The surface this binder covers is a largely hydrophobic patch where helices, loops and a short strand meet, with polar side chains and backbone groups among the nonpolar ones. It belongs to an ABC transporter ATP-binding protein from Bacillota, and the binder is a 123-residue nanobody. All structures and binding effects here are computed predictions, not measurements.

Target sequence: MAFPFLKVEGLSLTLKGEPILKNVSLEAYPGEVVGIVGRNGSGKSMLFKCIAGLVTPQSGEVWVGDFDVVKKRRFPPDFGALIEKPGFIGSLSAYENLKILASIQGKIGRAEIMEALRIVGLEHAARTKVRKFSVGMKQRLGIAQAFMERPKLLLLDEPTSGLDADGVAMLHDLVKRLKAEGVTILLTSHIREDIEALSDRVLQMDRGSLVGSMSRSVIRRSDERRE

Starting nanobody: QVQLQESGGGLVQAGSSLRLACAATGSIFSFFLMGWYRQAPGKQRGMVAIIANGGITYYADSVKGRFTISRDNAKNTVYLQMNSLKPEDTATYYCHAIRAFGGQLLEDEYPYWGQGTQVTVSS

This is the structural model for those sequences.
């Protein structure tokens, strides 16, 4: 029996008197892709920020492996994220941006950075300054920075936003490969096809609460009954 | 709150040296990336040098070999040693700081900038 790699227990957050997260609990396991759906403002990005240690909840726990995120108030080890729009230094190249980001943990070098750029389709632009990048190229670079260090937990907030069809296919293939390598993945998307193609389980978020869940087998049965 | 305060600017002759300092109130340990930008009259603000918490540095091509950025986390201060100054280096120099989490630079609607210090290099 596997233990969860991510455990969120009773997580609540109030900002300026407004409840944003309301007693949220979830677990995710190695090799599992959990899709999180809901309207804008339902709490999805704030949940990711709490898991990442960017926002401290009023109550509850977050564990990434053995790392107590709420107590430590730091980015957990073996963790990658694309949350909201990633910032890059426009006057530096794609490679230079990833090298400076990789220096935070010091785990990887040039070969791993170039491989991440190749995987996201940016090898040809590795030396191009990011200020010259399109929205889609910046999104691809954000995906590269999120997985390049081979994290055990990966959070992807709207990862296909700004991508063309080839970029969406690349993102889907990447998520499937990382899942096969045992990575625990949480992702959000407003695009039904992303959720259906990638998720082993789907959690529905509404006004700060988790209000429903659905497994992959249930998702596929529902689609097959539609005529 | 965090404030960045620059010092060390002034009027100097071409070929001279200056050392700029940027002192932060509060802890800069939470800032992953700090740096110096400059803006000459009528021009856009441009990167001069940046330094990550791990010591990796980058420089604009126009200052490579002449300027050296360094960081003293214990004193919450970043320095820019400017050697062989040229009239083209005349600008207001601004200290800049960015937070990061786990391989992602935070895009911040409230970027941390100093008020600027003037450097004027006469020929």
């Amino acid at each position: 029996m596997a233990f969860p790699f991510l455990k969120v227990e009773g997580l609540s957050l109030t900002l300026k008197g407004e409840p944003i997260l309301k007693n949220v609990s979830l677990e995710a396991y190695p090799g599992e892709v959990v899709g999180i759906v809901g309207r804008n403002g339902s709490g999805k990005s704030m949940l990711f920020k709490c898991i990442a240690g960017l926002v401290t909840p009023q109550s509850g726990e977050v564990w990434v492996g053995d790392f107590d995120v709420v107590k430590k108030r730091r980015f957990p080890p073996d963790f990658g994220a694309l949350i909201e729009k990633p910032g890059f230094i426009g006057s530096l190249s794609a490679y230079e941006n990833l090298k400076i980001l990789a220096s935070i943990q010091g785990k990887i070098g040039r070969a791993e950075i170039m491989e991440a750029l190749r995987i996201v389709g940016l090898e040809h632009a590795a030396r191009t300054k990011v200020r010259k990048f399109s929205v889609g190229m910046k999104q691809r670079l954000g995906i590269a920075q999120a997985f390049m260090e081979r994290p055990k937990l990966l959070l992807l907030d709207e990862p296909t936003s700004g991508l063309d069809a080839d970029g969406v296919a690349m993102l889907h293939d990447l998520v499937k490969r990382l899942k096969a390598e045992g990575v625990t993945i949480l992702l959000t998307s407003h695009i039904r096809e992303d959720i259906e193609a990638l998720s082993d389980r789907v959690l529905q978020m509404d006004r700060g609460s988790l209000v429903g869940s659905m497994s992959r087998s249930v998702i596929r049965r529902s689609d097959e009954r539609r005529e | 709150q965090v404030q960045l305060q620059e010092s060390g600017g002034g009027l100097v002759q071409a070929g001279s040296s200056l050392r700029l300092a940027c002192a932060a109130t509060g802890s800069i340990f939470s800032f992953f990336l700090m740096g110096w930008y400059r803006q000459a009259p009528g021009k856009q603000r441009g990167m001069v040098a940046i330094i990550a918490n791990g010591g990796i540095t980058y420089y604009a091509d126009s200052v490579k070999g002449r300027f050296t950025i360094s960081r003293d986390n214990a004193k919450n201060t970043v320095y820019l040693q400017m050697n062989s100054l040229k009239p083209e280096d005349t600008a207001t120099y601004y200290c800049h700081a960015i937070r990061a989490f786990g391989g992602q630079l935070l895009e911040d609607e409230y970027p941390y900038w100093g008020q600027g210090t003037q450097v004027t290099v006469s020929s």

Numbering runs sequentially along each chain, without an antibody scheme. Each candidate is made from, and compared with, the best design so far, called the working design.

## Candidate 1: I56H/Q104L

The prediction marks I56H/Q104L as strongly affinity-reducing. In CDR2, Ile56 lies against target Lys99 and Ser103, whereas histidine keeps only Ser103. In CDR3, Gln104 hydrogen-bonds to the backbone of target Ile83; leucine cannot, and rests on target Ala81. Binder Phe32 also loses target Ile100. Either mutation could account for the decline.

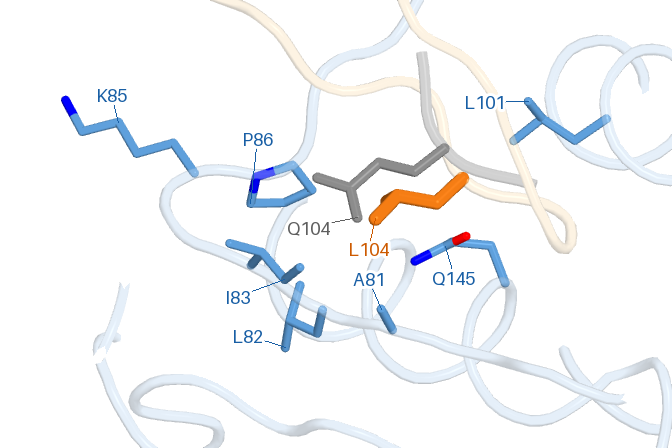
Q104L, with the old side chain gray, the new one orange, and target residues including Ala81, Ile83 and Gln145 blue. Only one of the repeated predictions is pictured each time, with dashes for its possible hydrogen bonds; a bond that most other predictions lack is treated as absent in the text.

## Candidate 2: G103L

Once G103L is introduced, the nanobody is expected to bind more weakly. Gly103 in CDR3 only grazes target Leu101, Ile104 and Gln145, while leucine reaches target Glu149. A bulky hydrocarbon beside a carboxylate is probably a poor match.

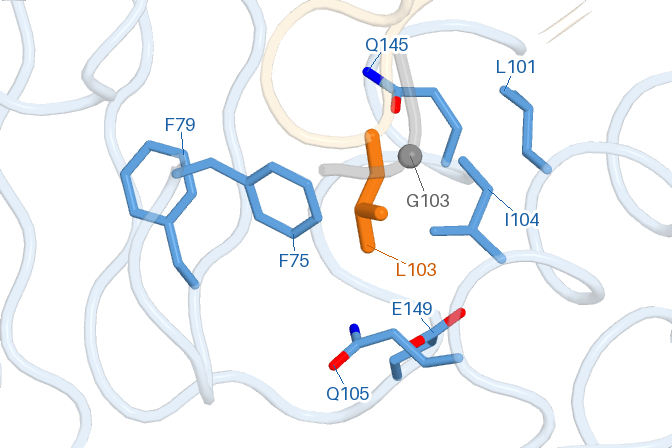
G103L among target Leu101, Ile104, Gln145 and Glu149.

## Candidate 3: L105H

For L105H, the computed verdict is binding much weakened relative to the working design. Leu105 in CDR3 nestles against target Gly87, Ile89 and Leu101, but histidine merely brushes the last of these. The polar ring seems ill suited to this greasy site, and a new contact between binder Arg99 and target Leu54 does not compensate.

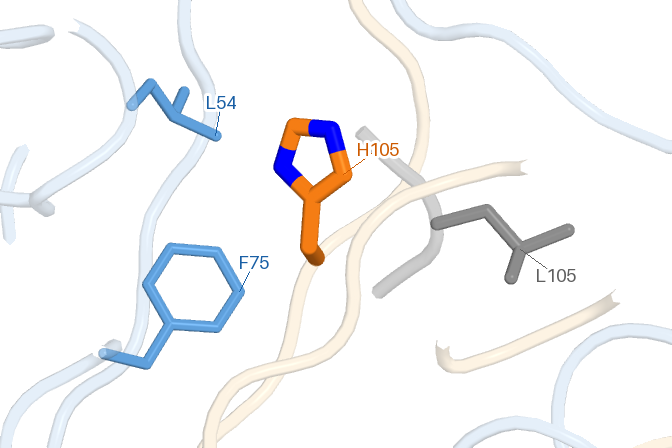
L105H, with the old binder laid onto the new pose and target Leu54 and Phe75 drawn.

## Candidate 4: Y58D

Y58D greatly weakens predicted binding to the target. Tyr58 in CDR2 spreads its ring over target Leu92, Glu96 and Ile100; with aspartate, the nanobody cannot be placed reliably. Lost nonpolar surface and repulsion from target Glu96 are plausible causes.

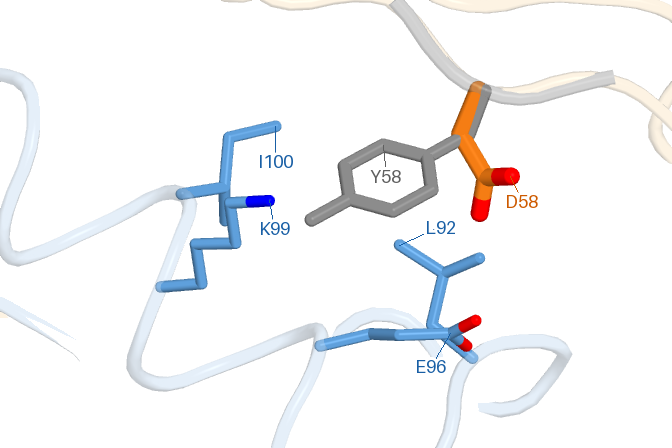
Y58D laid onto the earlier design's pose, beside target Leu92, Glu96 and Ile100.

## Candidate 5: Y58R

According to the prediction, Y58R makes the binder far worse at holding the target. Arginine could in principle pair with target Glu96, yet no dependable pose emerges. Since both charges fail, the likelier problem is losing the ring that covers target Leu92 and Ile100.

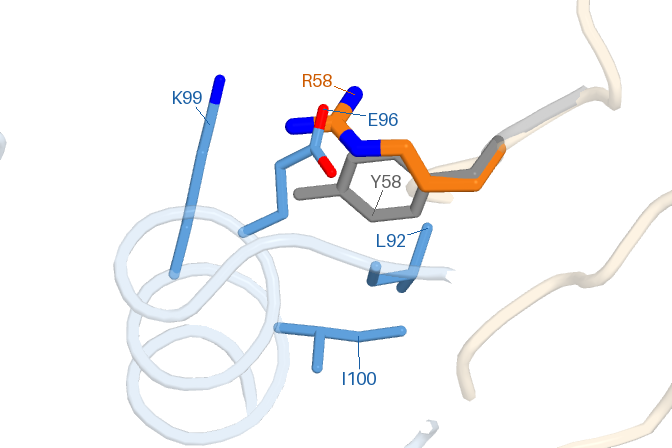
Y58R superposed on the earlier design's pose, near target Leu92, Glu96 and Ile100.

## Candidate 6: L33F/G103T/L105Q

L33F/G103T/L105Q is modelled as sharply affinity-reducing. It enlarges Leu33 in CDR1, which touches target Ile89, gives Gly103 a side chain, and puts an amide in the hydrophobic seat of Leu105. The resulting complex is too uncertain to read contacts from, so the blame cannot be divided.

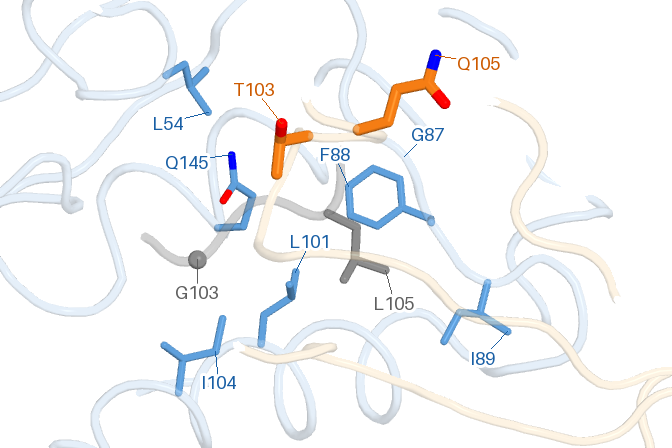
G103T/L105Q laid onto the earlier design's pose, with target Ile89, Leu101 and Gln145.

## Candidate 7: G54S/R99L

With G54S/R99L in place, the nanobody becomes a tighter binder in the prediction. Gly54 in CDR2 has no stable partner, but serine hydrogen-bonds to target Ser103. Position 99 in CDR3 makes no lasting contact as either arginine or leucine. Elsewhere, binder Phe29 gains target Phe75, and binder Phe32 gains target Leu101. The new hydrogen bond is an attractive explanation, though neither mutation is tested alone. Both enter the working design, which until now has been the starting sequence.

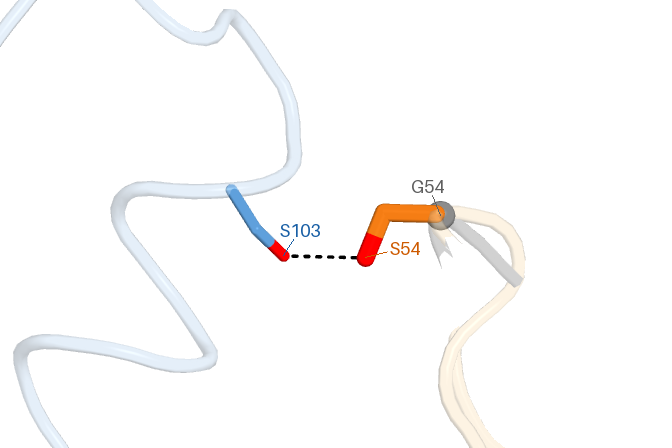
G54S beside target Ser103.

## Candidate 8: F29V/Y58R

The computed call on F29V/Y58R is far weaker binding than the working design's. It removes the rings of Phe29, from target Leu54 and Phe75, and Tyr58, from target Leu92, Glu96 and Ile100, leaving no trustworthy pose. Y58R does similar damage alone, so little can be learned about F29V.

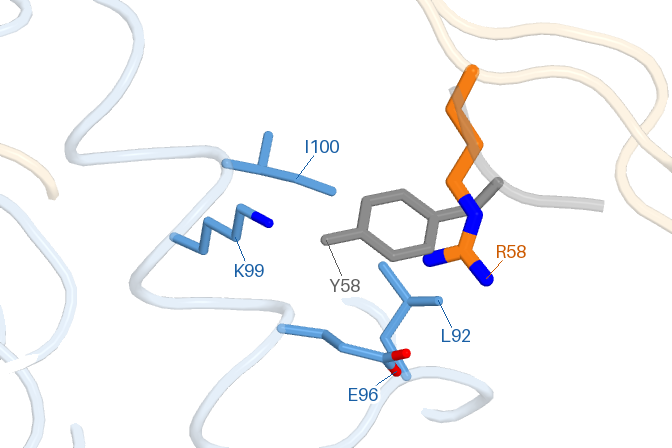
Y58R with target Leu92, Glu96, Lys99 and Ile100.

## Candidate 9: Y58F/G102M/Y110W

Y58F/G102M/Y110W weakens modelled binding. Phe58 keeps tyrosine's partners, and Trp110 stays on target Leu54. Gly102, however, has a backbone-to-backbone hydrogen bond with target Ala81, which methionine trades for contact with target Pro77, Phe79 and Gln105. Binder Phe31 and Leu99 replace Phe29 on target Phe75, and binder Phe32 leaves target Ile100 and Leu101. The lost backbone bond may be the cost, but G102M is not isolated.

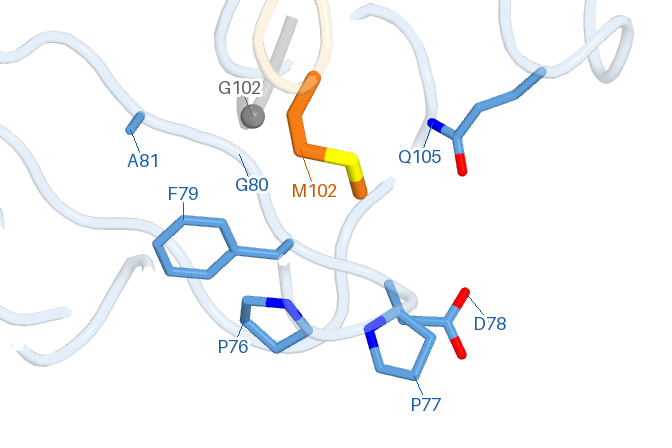
G102M near target Pro77, Phe79, Ala81 and Gln105.

## Candidate 10: F101I/G103Q/Q104N

F101I/G103Q/Q104N is predicted to leave the binder much worse at holding the target. Phe101 in CDR3 contacts target Ala52, Leu54, Phe75, Phe79 and Ile83; isoleucine retains only Leu54 and Phe75. Gln103 gains a hydrogen bond to target Glu149, but Asn104 loses glutamine's bonds to target Ile83, Lys85 and Gln145, perhaps because it is a methylene shorter. Binder Gly102 also releases target Ala81. The whole loop appears less well seated.

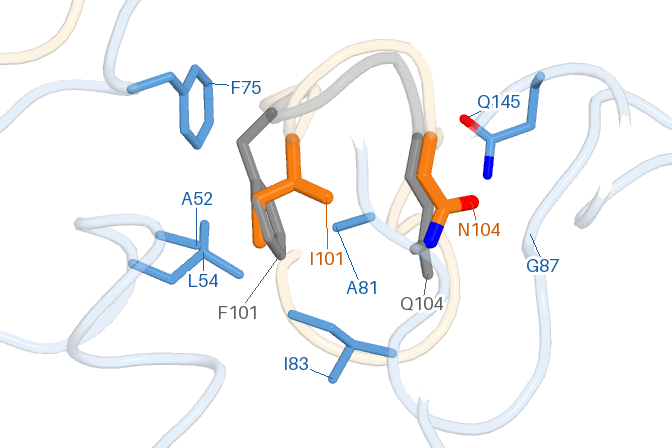
F101I/Q104N with target Leu54, Phe75, Ile83 and Gln145.

## Candidate 11: I50F/L105W

The prediction classes I50F/L105W as heavily affinity-reducing. Phe50 in CDR2 touches target Ile89, as isoleucine does. Trp105 keeps leucine's partners, target Gly87, Phe88, Ile89 and Leu101, and adds a backbone hydrogen bond to that glycine. Binder Gln104 gains a bond to the backbone of target Leu82, while binder Ala52 loses target Ile100. These contacts do not explain so large a drop.

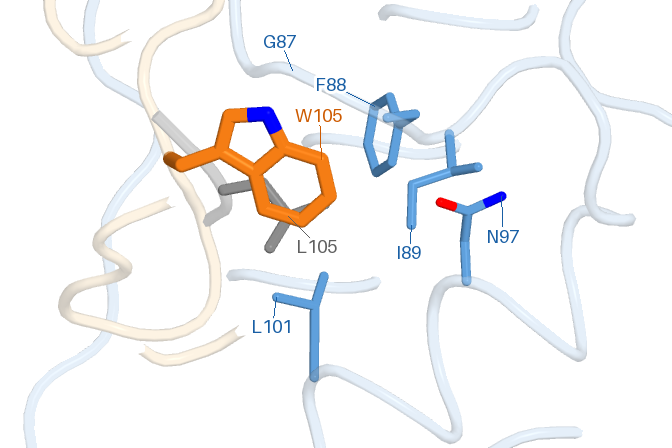
L105W among target Gly87, Phe88, Ile89 and Leu101.

## Candidate 12: F101V

Once F101V is introduced, the nanobody is expected to bind more tightly. Valine gives up target Ile83 but keeps target Ala52, Leu54, Phe75 and Phe79. Binder Gln104 now leans on target Gln145, and binder Glu109 on target Glu84. A compact hydrophobe may let the loop settle better; the similar isoleucine of candidate 10 comes with other mutations that could mask such a benefit. F101V joins the working design.

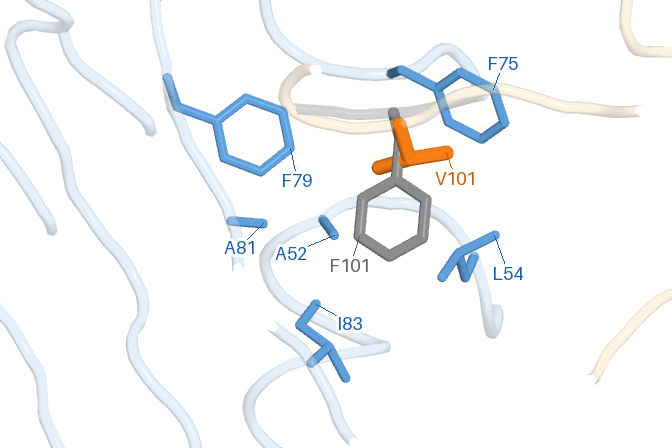
F101V with target Ala52, Leu54, Phe75 and Phe79.

## Candidate 13: G103T

For G103T, computed binding is weakened relative to the working design. Where glycine hardly meets the target, threonine hydrogen-bonds to target Gln145 and touches target Met148. Yet binder Val101 loses target Leu54, and binder Gly102 loses its bond to target Ala81. Together with G103L, this suggests that the loop fits best without a side chain here, even one that makes contacts.

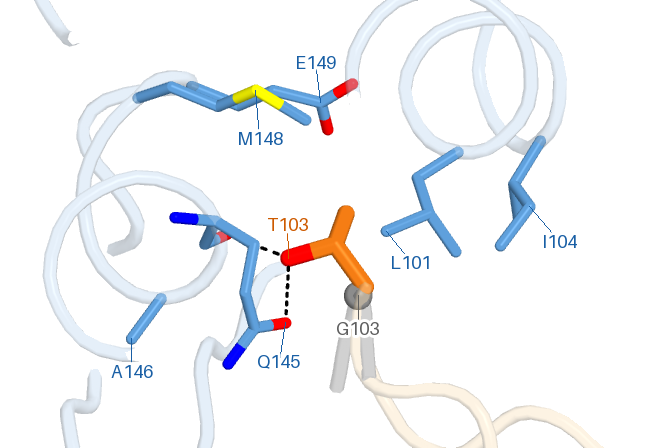
G103T beside target Gln145, Met148 and Glu149.

## Candidate 14: Q104L

Q104L severely weakens predicted binding. Leucine sits against target Ile83, Pro86 and Gln145 and keeps its own backbone bond to the last, but glutamine's hydrogen bonds to the backbone of target Ile83 and Lys85 disappear. Nonpolar contact apparently cannot replace the amide, a reading that also fits candidates 1 and 10.

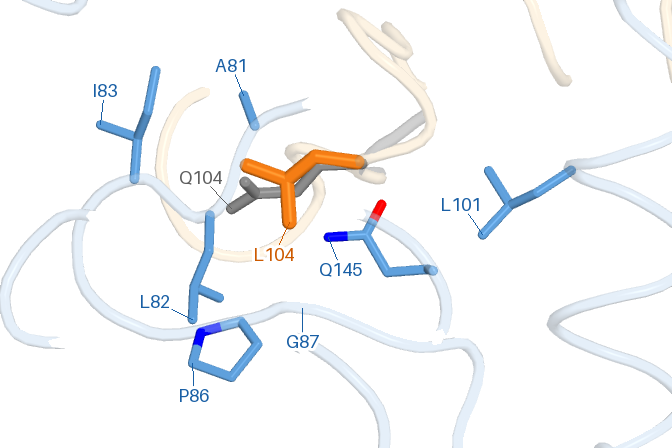
Q104L among target Ile83, Pro86 and Gln145.

## Candidate 15: L33I/N53S/I56L

According to the prediction, L33I/N53S/I56L makes the binder better at holding the target. Position 33 keeps target Ile100 and exchanges target Ile89 for Ile104. Ser53 skims target Ile104, where asparagine has no steady partner. Ile56 by now only brushes target Ser103, whereas leucine lies along target Lys99, Ile100 and Ser103.

Binder Ile28 and Phe31 take over target Phe75 from binder Phe29, binder Ile50 gains target Ile100, and binder Phe32 leaves target Ile100 and Leu101. Altered branching may fit the helix better, although no single mutation can claim the credit. All three are kept.

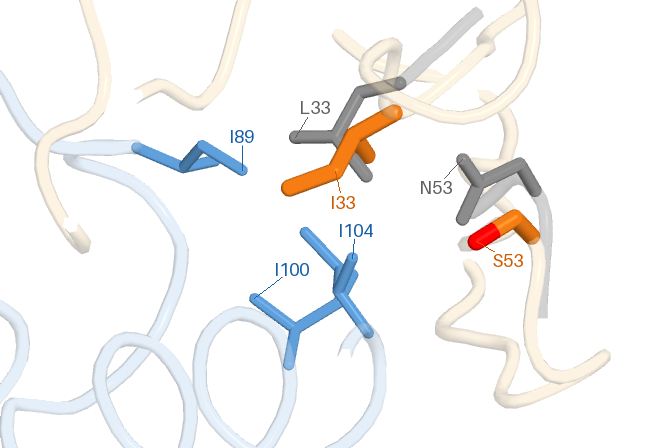
L33I/N53S with target Ile89, Ile100 and Ile104.

## The resulting design

The best design overall carries L33I/N53S/G54S/I56L/R99L/F101V and is predicted to bind far better than the starting nanobody.

Final sequence: QVQLQESGGGLVQAGSSLRLACAATGSIFSFFIMGWYRQAPGKQRGMVAIIASSGLTYYADSVKGRFTISRDNAKNTVYLQMNSLKPEDTATYYCHAILAVGGQLLEDEYPYWGQGTQVTVSS

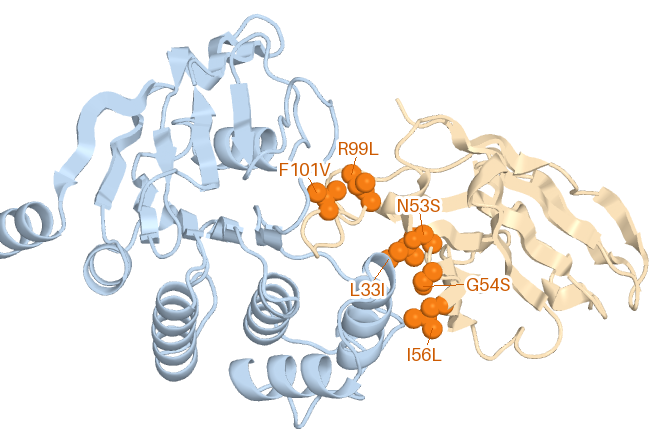
The whole final complex, with the target pale blue, the binder pale orange, and side chains that differ from the start as orange spheres.

Along the target helix that includes Glu96 to Ile104, the predictions favor an aromatic ring at binder position 58 and disfavor either charge there. They also favor aliphatic side chains at 33 and 56 and a small hydrogen-bonding serine at 54, though that evidence comes from combined mutations.

In CDR3, they favor a compact hydrophobe at 101 against target Leu54, Phe75 and Phe79, glycine at 103 and probably 102, glutamine at 104 to reach the target backbone, and leucine at 105 against target Ile89 and Leu101. The changes to avoid are removing the amide at 104, putting a polar group at 105, and adding side-chain contacts at the expense of the loop's hydrogen bonds to the target backbone.